Mutations in an antibody Fv against a FabA/FabZ dehydratase

The target is a bacterial beta-hydroxyacyl-(acyl-carrier-protein) dehydratase, FabA/FabZ.

Target sequence: MRPQPRPEAPVEGFFRFDPEAPLYREHFPGNPVVPGTLIIHAFLELLEPTGPWQPRRFRFLRFVPPGEYRYTVEPVEPGCVRCCLWRDGTAAVRGECVR

Starting Fv, heavy and light chains, each numbered sequentially from its own first residue: VH: EVQLVQSGAEVKKPGASVKVSCKASGYTSDDKMMYWVRQAPGQGLEWIGEIKTGYIFFNFNEKFKSRATLTVDTSTSTAYLELSSLRSEDTAVYYCARRDNDHYWGQGTLVTVSS VL: DIQMTQSPSSLSASVGDRVTITCKASQNMGSSTAWFQQKPGKAPKGLIRSISTLDSGVPSRFSGSGSGTDFTLTISSLQPEDFATYYCQQRSIGYYTFGQGTKVEIK

Predicted structure:
Amino acid sequence: MRPQPRPEAPVEGFFRFDPEAPLYREHFPGNPVVPGTLIIHAFLELLEPTGPWQPRRFRFLRFVPPGEYRYTVEPVEPGCVRCCLWRDGTAAVRGECVR
Amino acid sequence: EVQLVQSGAEVKKPGASVKVSCKASGYTSDDKMMYWVRQAPGQGLEWIGEIKTGYIFFNFNEKFKSRATLTVDTSTSTAYLELSSLRSEDTAVYYCARRDNDHYWGQGTLVTVSS
Amino acid sequence: DIQMTQSPSSLSASVGDRVTITCKASQNMGSSTAWFQQKPGKAPKGLIRSISTLDSGVPSRFSGSGSGTDFTLTISSLQPEDFATYYCQQRSIGYYTFGQGTKVEIK
Repeated sequence: MRPQPRPEAPVEGFFRFDPEAPLYREHFPGNPVVPGTLIIHAFLELLEPTGPWQPRRFRFLRFVPPGEYRYTVEPVEPGCVRCCLWRDGTAAVRGECVR
Repeated sequence: EVQLVQSGAEVKKPGASVKVSCKASGYTSDDKMMYWVRQAPGQGLEWIGEIKTGYIFFNFNEKFKSRATLTVDTSTSTAYLELSSLRSEDTAVYYCARRDNDHYWGQGTLVTVSS
Repeated sequence: DIQMTQSPSSLSASVGDRVTITCKASQNMGSSTAWFQQKPGKAPKGLIRSISTLDSGVPSRFSGSGSGTDFTLTISSLQPEDFATYYCQQRSIGYYTFGQGTKVEIK
């Protein structure tokens, strides 16, 4: 009998959204914010080795200025991971990716 | 053809830092992963960490997380590994590597840590 | 920690032999297994990506296969230039790991 695959171990690391990126000068001059779609894209690129993944239920709880932020990716169940982006110790973005 | 050219050999004392550079050439796309590997004398390959071009994300082997810094200067197409608080067991050849369709490796940089 | 275990650690073979090297992951980490060749004093060279896809310029005598936790590199007819150390690599989310290597020596 083949055992059911175990969820992947939790992963953490850092995203860096370059403050000097041209997109911030044209979209949000003076008070730049990282677009939610760019944050979702960062998670999808991170997850690509085991993909494809579909994002769902992303909540944008706090604005994310350009800079460096800790992320976590936690297995919830086979084929589902919880994605969080952290700002000052609290979640700024939370969602799931499924495959 | 992509080429990765690394900086020259370094000799360091314990407690010092080293910064190894890796310049990429022959590229028409900048959406690639760079990672760093080391090989102590007579030993196998040990992954240090990775950085996505443009600083989108970076990750480290837990062994190096507190001492390693990865950066990329996109204007010069140069990646950097800095390793601090050097110990004699950090003596190794340090390689940069890049993956897109094919794998590309730098020529290696010998870092020797000795009193 | 995720471990990659290669077997054998070393082997002796003659030109023309079929050589098989295996790599076993401690966990199912996905499909991003690669193989590298390294000769003494040289940087590693890519052979196989994504379990079975040959890198450009790699001779067709090299092949890769596997699934789950078990992966294999095969050299169908060993040539003099194939005496080297071979490494598997597993790439997962936020982590890379290498096998300890397999040294292929001339008999």

All structures and binding effects described here are computed predictions; none has been measured.

1. The first mutant carries four mutations: heavy F57->N and F58->S in CDR-H2, light S31->V in CDR-L1 and light I93->V in CDR-L3. In the parent, heavy F57 lies against the target's F15, E45 and L46. Heavy F58 pairs with F14 of the target through a backbone-backbone hydrogen bond, and its ring contacts F14, R16 and E68. Light S31 only grazes P49, while light I93 sits on V11, L46 and L47. The mutant is predicted to bind more weakly, so the parent is unchanged. The model gives no reliable placement for the new side chains. Replacing two large aromatic residues with small polar ones probably strips away nonpolar contact, but the four mutations cannot be separated.

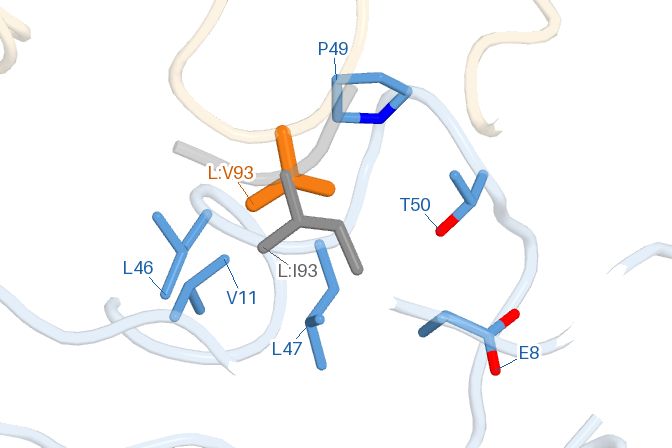
Light I93->V, with the old side chain in gray, the new one in orange and target residues including V11, L46 and L47 in blue. Dashes in these pictures mark polar contacts in a single prediction; the text goes by what most predictions agree on, which may be fewer bonds.

2. Here a single mutation, light I93->M, is made in the same parent. The isoleucine, in CDR-L3, touches the target's V11, L46 and L47. The calculation disfavors the change, and I93 stays. Again the mutant's pose is too uncertain to read new contacts from. Methionine is as greasy as isoleucine but longer and unbranched, so shape rather than polarity may be the problem.

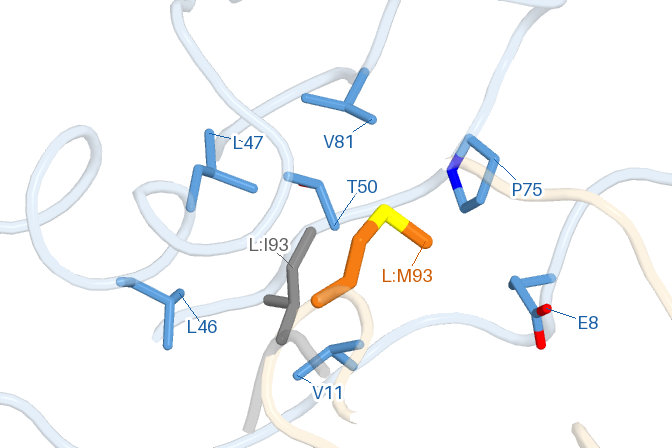
Light I93->M, drawn with target residues including V11, L46 and L47.

3. This mutant combines heavy K52->R and F57->I in CDR-H2 with light Y95->R in CDR-L3. Heavy K52 lies along the target's E45 and forms a salt bridge with it; heavy F57 covers F15, E45 and L46; light Y95 has no lasting contact with the target. The trio is predicted to be helpful, and all three mutations enter the parent. The side chain of R52 now hydrogen-bonds to the backbone of E45 and L46 and also rests on L46. I57 keeps all three contacts of the phenylalanine, and light R95 just reaches V11. Arginine can form more hydrogen bonds than lysine, which may contribute, though no single mutation can be credited.

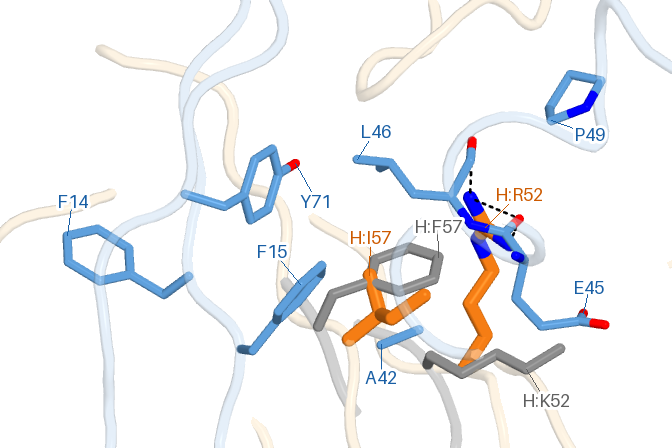
Heavy F57->I and K52->R, drawn with target residues including F15, E45 and L46.

4. Next come heavy R99->Y in CDR-H3, light S31->F in CDR-L1 and light R95->D in CDR-L3. In the parent, heavy R99 skims the target's E48, light S31 has no settled contact, and light R95 skims V11. This mutant ranks far lower, and none of its mutations is kept. No dependable pose is available for it. The set removes two positive charges and adds a negative one opposite a surface that includes E12, E45 and E48, so charge is a plausible cause, though not one isolated here.

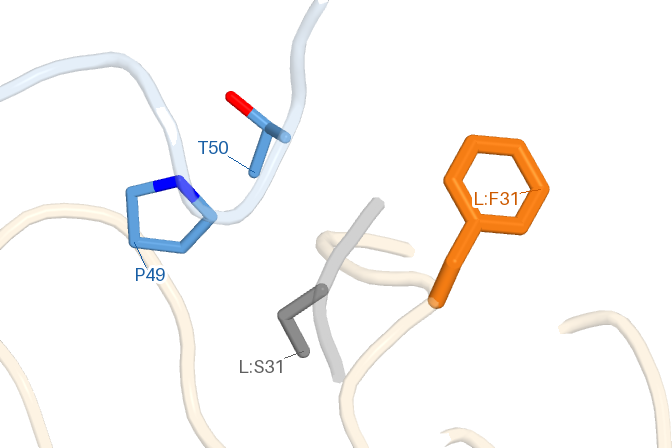
Light S31->F laid onto the earlier design's pose, near the target's P49 and T50.

5. Four mutations are made together: heavy R52->L and Y55->E in CDR-H2, light Q27->H in CDR-L1 and light R91->M in CDR-L3. The side chain of heavy R52 hydrogen-bonds to the backbone of the target's E45 and L46 and rests on L46. Heavy Y55 brushes R16, light Q27 lies on E8, and light R91 holds a salt bridge with E48 while covering P49. Together the changes are expected to hurt binding badly, and the parent stands. The whole pose shifts. L52 still lies on E45, E55 comes near D18, H27 loses its contact, and M91 only grazes P49 and T50. Heavy K65 gains contact with F14, but the backbone hydrogen bond between heavy F58 and F14 disappears. Bringing E55 toward the acidic D18 is probably unfavorable, but it is one change among four.

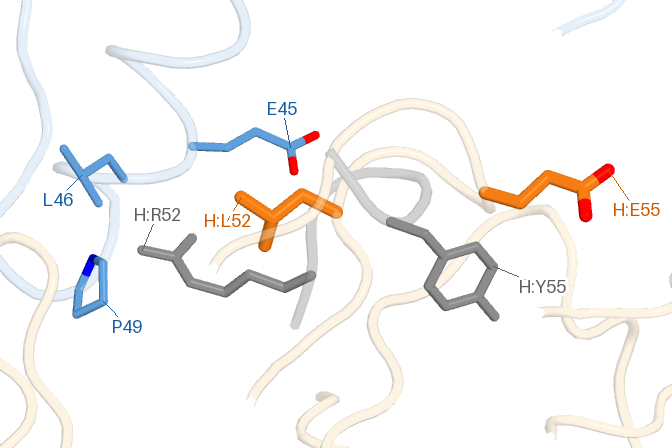
Heavy R52->L and Y55->E, drawn with the target's E45, L46 and P49.

6. This mutant has heavy T53->L, Y55->I and F58->L in CDR-H2, plus light G30->L in CDR-L1. Heavy T53 touches the target's E45, and Y55 brushes R16. Heavy F58 keeps its backbone pairing with F14 and lays its ring on R16; light G30 makes no settled contact. The mutant ranks lower than the parent, which is retained. There are gains: I55 reaches F17, L38, H41 and A42, and light L30 covers the target's T50, W53 and R99. L58 keeps the backbone hydrogen bond. But L53 touches nothing, heavy I57 leaves E45, and light R91 loses its salt bridge with E48. The added nonpolar contact perhaps fails to repay the lost charge pairing.

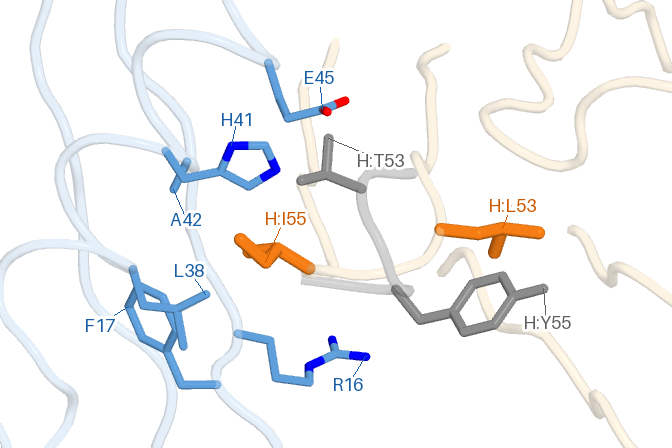
Heavy Y55->I and T53->L, drawn with target residues including F17, L38, A42 and E45.

7. Heavy F58->L is tried again, now with light Y96->R in CDR-L3. As before, F58 pairs with the target's F14 through its backbone and covers R16 with its ring; light Y96 has no steady contact. The pair is predicted to be harmful, so F58 and Y96 remain. L58 now only skims F14 and R16, without the backbone hydrogen bond, and R96 finds no partner. Heavy R52 exchanges its hydrogen bond to the backbone of E45 for a salt bridge with the same residue. Leucine's smaller side chain may account for the thinner contact, but Y96->R could equally be responsible for the ranking.

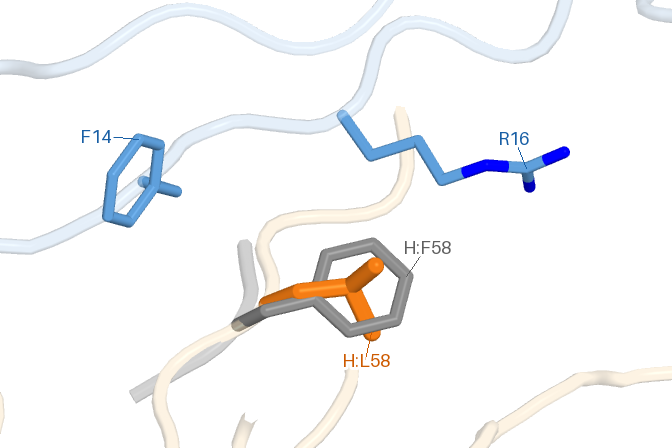
Heavy F58->L, drawn with the target's F14 and R16.

8. The only mutation is light T33->I in CDR-L1, at a position with no steady contact to the target. It is favored by the calculation, and I33 joins the parent. The isoleucine does not touch the target either, so the interface contacts offer no explanation.

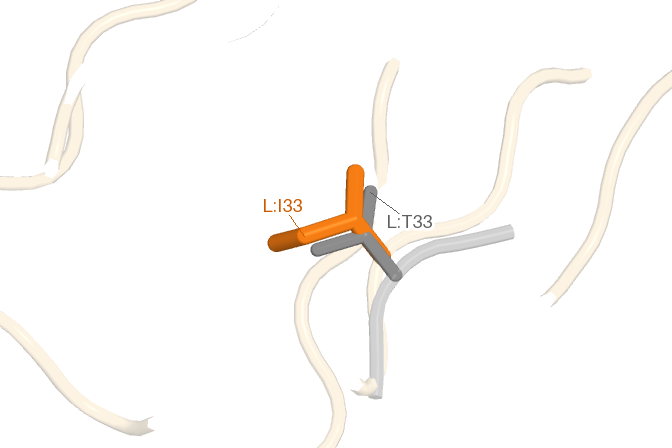
Light T33->I, with no target residue close enough to be drawn.

9. Heavy T53->Y, Y55->P and F58->L in CDR-H2 are combined with light S32->T in CDR-L1. In this parent T53 has no settled contact and Y55 brushes the target's R16. F58 pairs with F14 through its backbone and covers F14 and R16, while the side chain of light S32 hydrogen-bonds to the backbone of P49. The mutant is predicted to bind more tightly, and all four mutations are carried forward. P55 now sits on F17 and A42. L58 keeps both its backbone hydrogen bond and its contact with F14, Y53 remains free of the target, and T32 merely grazes P49. Elsewhere, the side chain of light R95 gains a hydrogen bond to the backbone of E12, and light I93 leaves T50. A nonpolar proline seems well suited to F17 and A42, although the benefit belongs to the set.

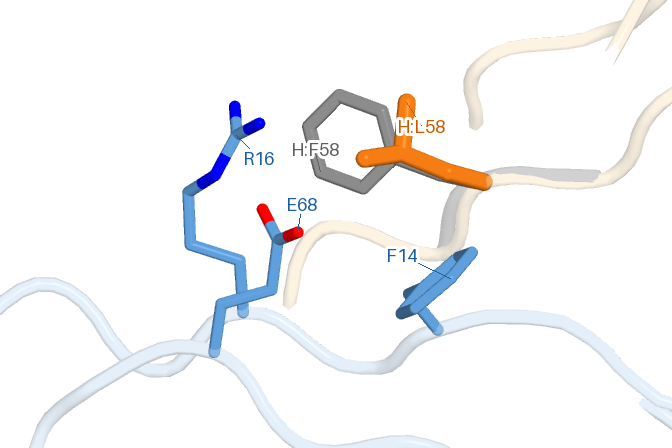
Heavy F58->L, drawn with the target's F14, R16 and E68.

10. Heavy G54->P is made alone, in CDR-H2. The glycine just touches the target's H41. The mutation is predicted to be harmless, ranking about level with the parent, which keeps G54. P54 has the same slight contact with H41, consistent with the small effect.

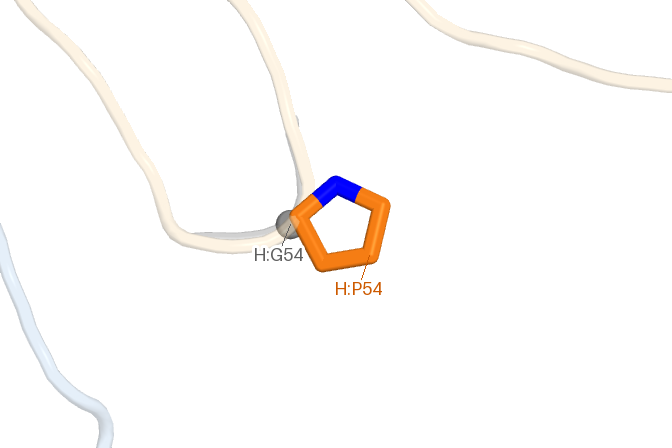
Heavy G54->P, with no target residue close enough to be drawn.

11. Two neighbors in CDR-L1 change together: light M29->V and G30->L. M29 lies on the target's E8, and G30 lightly touches P49, T50 and the target's R99. The calculation strongly disfavors the pair, and both original residues stay. V29 keeps E8, L30 covers T50, W53 and R99, and light I93 picks up V11. However, the salt bridge between light R91 and E48 is lost, as it was when G30->L appeared earlier. Leucine is much bulkier than glycine and may disturb the neighboring contacts, but M29->V cannot be excluded as a cause.

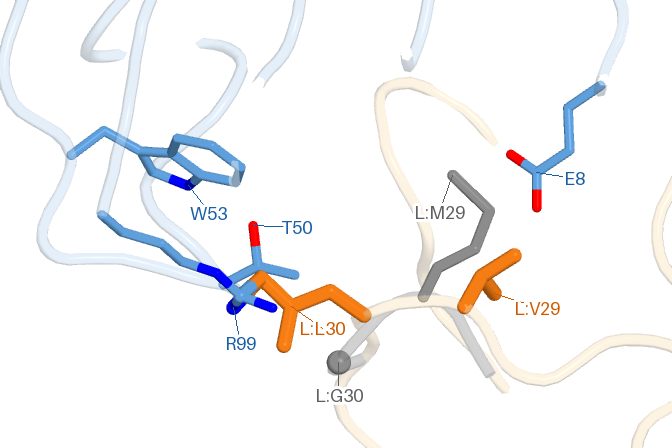
Light G30->L and M29->V, drawn with the target's E8, T50, W53 and R99.

12. Heavy K32->Y is a single mutation in CDR-H1, where the lysine has no steady contact with the target. It is expected to hurt, and by a large margin, so K32 remains. Y32 makes no steady contact either, and the contacts do not explain the drop. Losing a positive charge near an acidic surface is one possibility, no more.

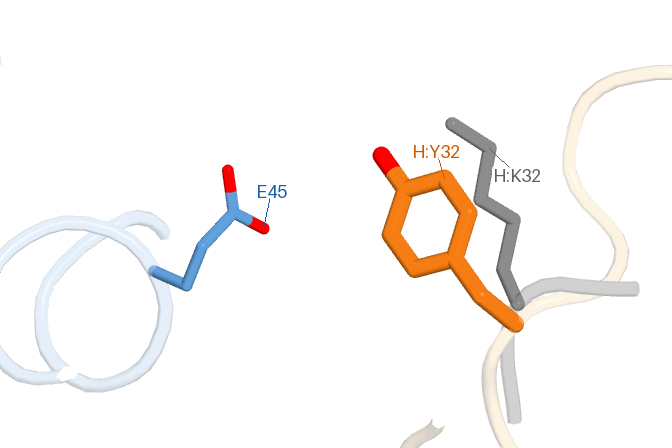
Heavy K32->Y, drawn with the target's E45.

13. Light S31->G is tested alone in CDR-L1, where the serine grazes the target's T50. The mutant is predicted to perform about as well as the parent, and S31 is kept. G31 skims P49 and T50, while heavy I57 loses its contact with L46. The serine offers little contact to lose, which may be why the change is tolerated.

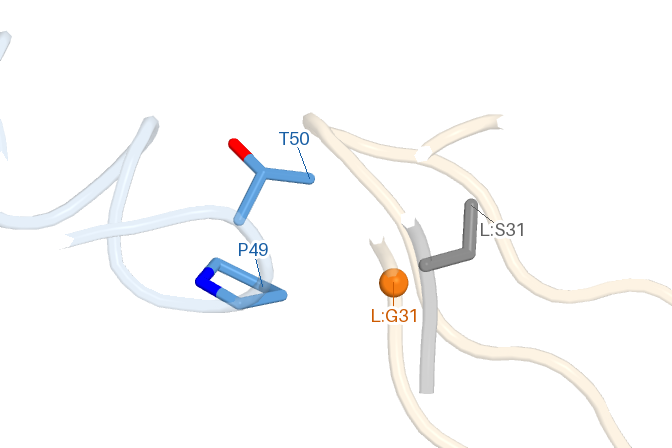
Light S31->G, drawn with the target's P49 and T50.

14. This mutant joins heavy R52->P and I56->M in CDR-H2 with light G30->S in CDR-L1 and light S92->Y in CDR-L3. The side chain of R52 hydrogen-bonds to the backbone of the target's E45. Heavy I56 pairs with R16 through its backbone and also covers it; light G30 skims P49, T50 and R99 of the target, and light S92 skims P49. The mutant ranks far lower, and the parent is unchanged. Its pose cannot be trusted in detail. Proline has neither the charge nor the hydrogen-bonding side chain of arginine, a likely part of the loss, though the four mutations are not separated.

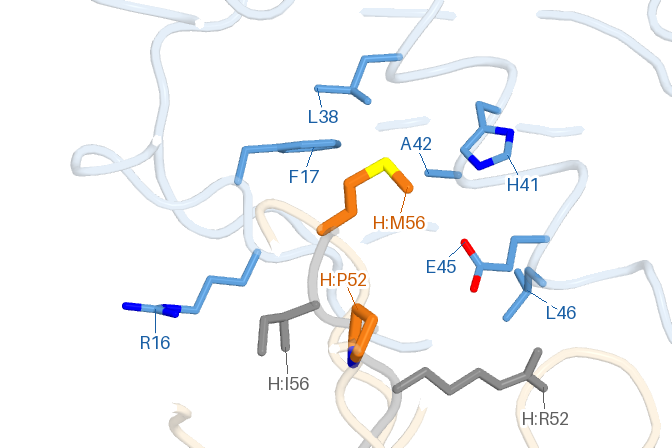
Heavy I56->M and R52->P, drawn with target residues including R16, F17, A42 and E45.

15. Light R91->Y and I93->V change two positions in CDR-L3. R91 forms a salt bridge with the target's E48 and covers P49, while I93 lies on L46 and L47. The pair is predicted to help, and both mutations enter the parent. Y91 still covers P49, and V93 keeps L46 and L47. Heavy R52 now forms a salt bridge with E48, and light T32 settles on P49. An aromatic tyrosine plausibly suits P49, while R52 takes over the charge pairing that R91 gives up.

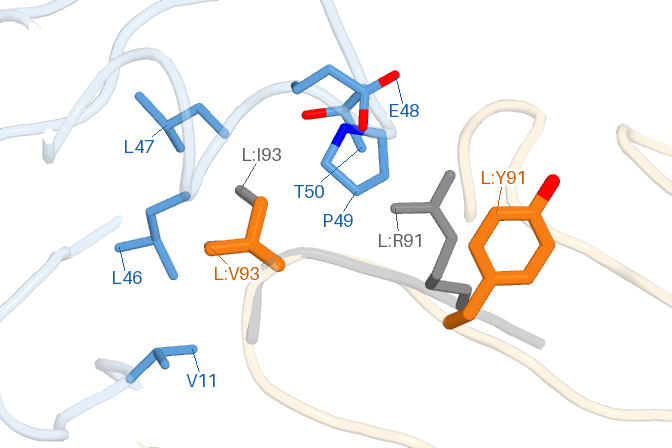
Light I93->V and R91->Y, drawn with target residues including L46, L47, E48 and P49.

16. Heavy I56->V in CDR-H2 is paired with light V93->L in CDR-L3. I56 pairs with the target's R16 through its backbone and lies against it; V93 rests on L46 and L47. The mutant is predicted to bind more weakly, and the parent keeps I56 and V93. V56 preserves both contacts with R16, but L93 moves from L46 and L47 to V11. Light R95 also turns to V11, losing its hydrogen bond to the backbone of E12, and heavy R52 loses its salt bridges with E45 and E48. The longer leucine may fit less well here, although I56->V is not ruled out.

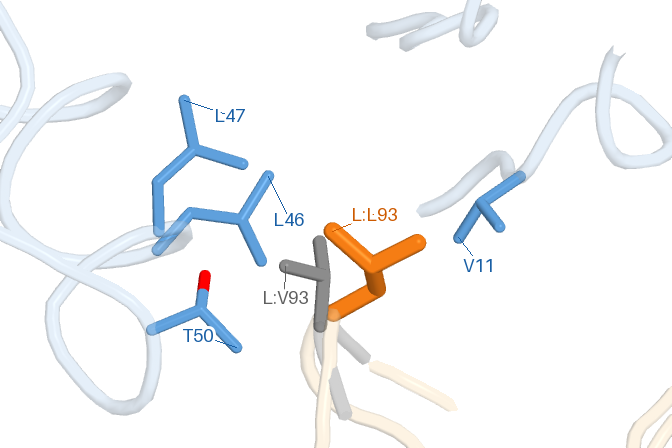
Light V93->L, drawn with the target's V11, L46, L47 and T50.

The overall best design is the mutant from paragraph 15, predicted to bind far more tightly than the starting Fv. Its sequence is: VH: EVQLVQSGAEVKKPGASVKVSCKASGYTSDDKMMYWVRQAPGQGLEWIGEIRYGPIILNFNEKFKSRATLTVDTSTSTAYLELSSLRSEDTAVYYCARRDNDHYWGQGTLVTVSS VL: DIQMTQSPSSLSASVGDRVTITCKASQNMGSTIAWFQQKPGKAPKGLIRSISTLDSGVPSRFSGSGSGTDFTLTISSLQPEDFATYYCQQYSVGRYTFGQGTKVEIK

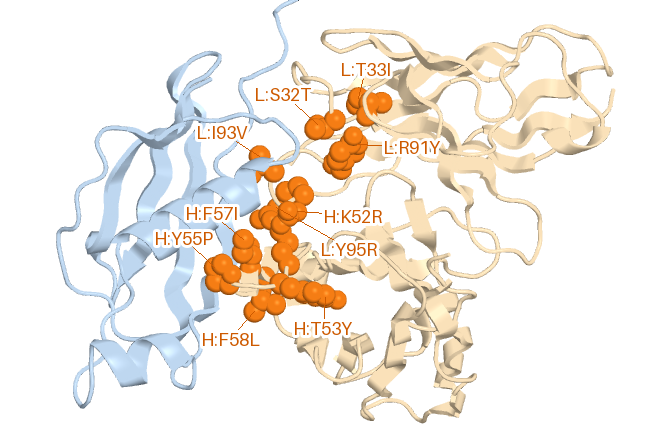
The whole final complex, with the target in pale blue, the binder in pale orange and the side chains that differ from the start as orange spheres.

What the predictions favor on this target is a nonpolar CDR-H2 flanked by positive charge. At heavy 52 they favor arginine, which reaches E45 and E48; leucine and proline appear only in mutants that rank far lower. Heavy 57 needs a large nonpolar side chain over F15 and L46, and isoleucine serves. Heavy 58 should keep its backbone hydrogen bond with F14; leucine can do so, but its record is mixed. Proline at heavy 55 suits F17 and A42, whereas glutamate there comes close to D18. Heavy I56, paired with R16, is best left alone, since both replacements came in lower-ranked groups.

On the light chain, position 93 favors a compact, branched valine or isoleucine against L46 and L47. Methionine alone hurts, and leucine falls in a pair. Tyrosine at 91 covers P49, provided an arginine elsewhere answers E48; in the final model heavy R52 and R99 both do. Arginine at 95 reaches the backbone of E12, while aspartate there belongs to a much weaker group. Glycine at 30 is safer than leucine.

Two single mutations matter without visible contacts: light T33->I helps, and heavy K32->Y hurts badly. Above all, the predictions advise against adding negative charge near E12, E45, E48 or D18. Heavy E62 already sits close to E12 in the final model, an untested position worth examining.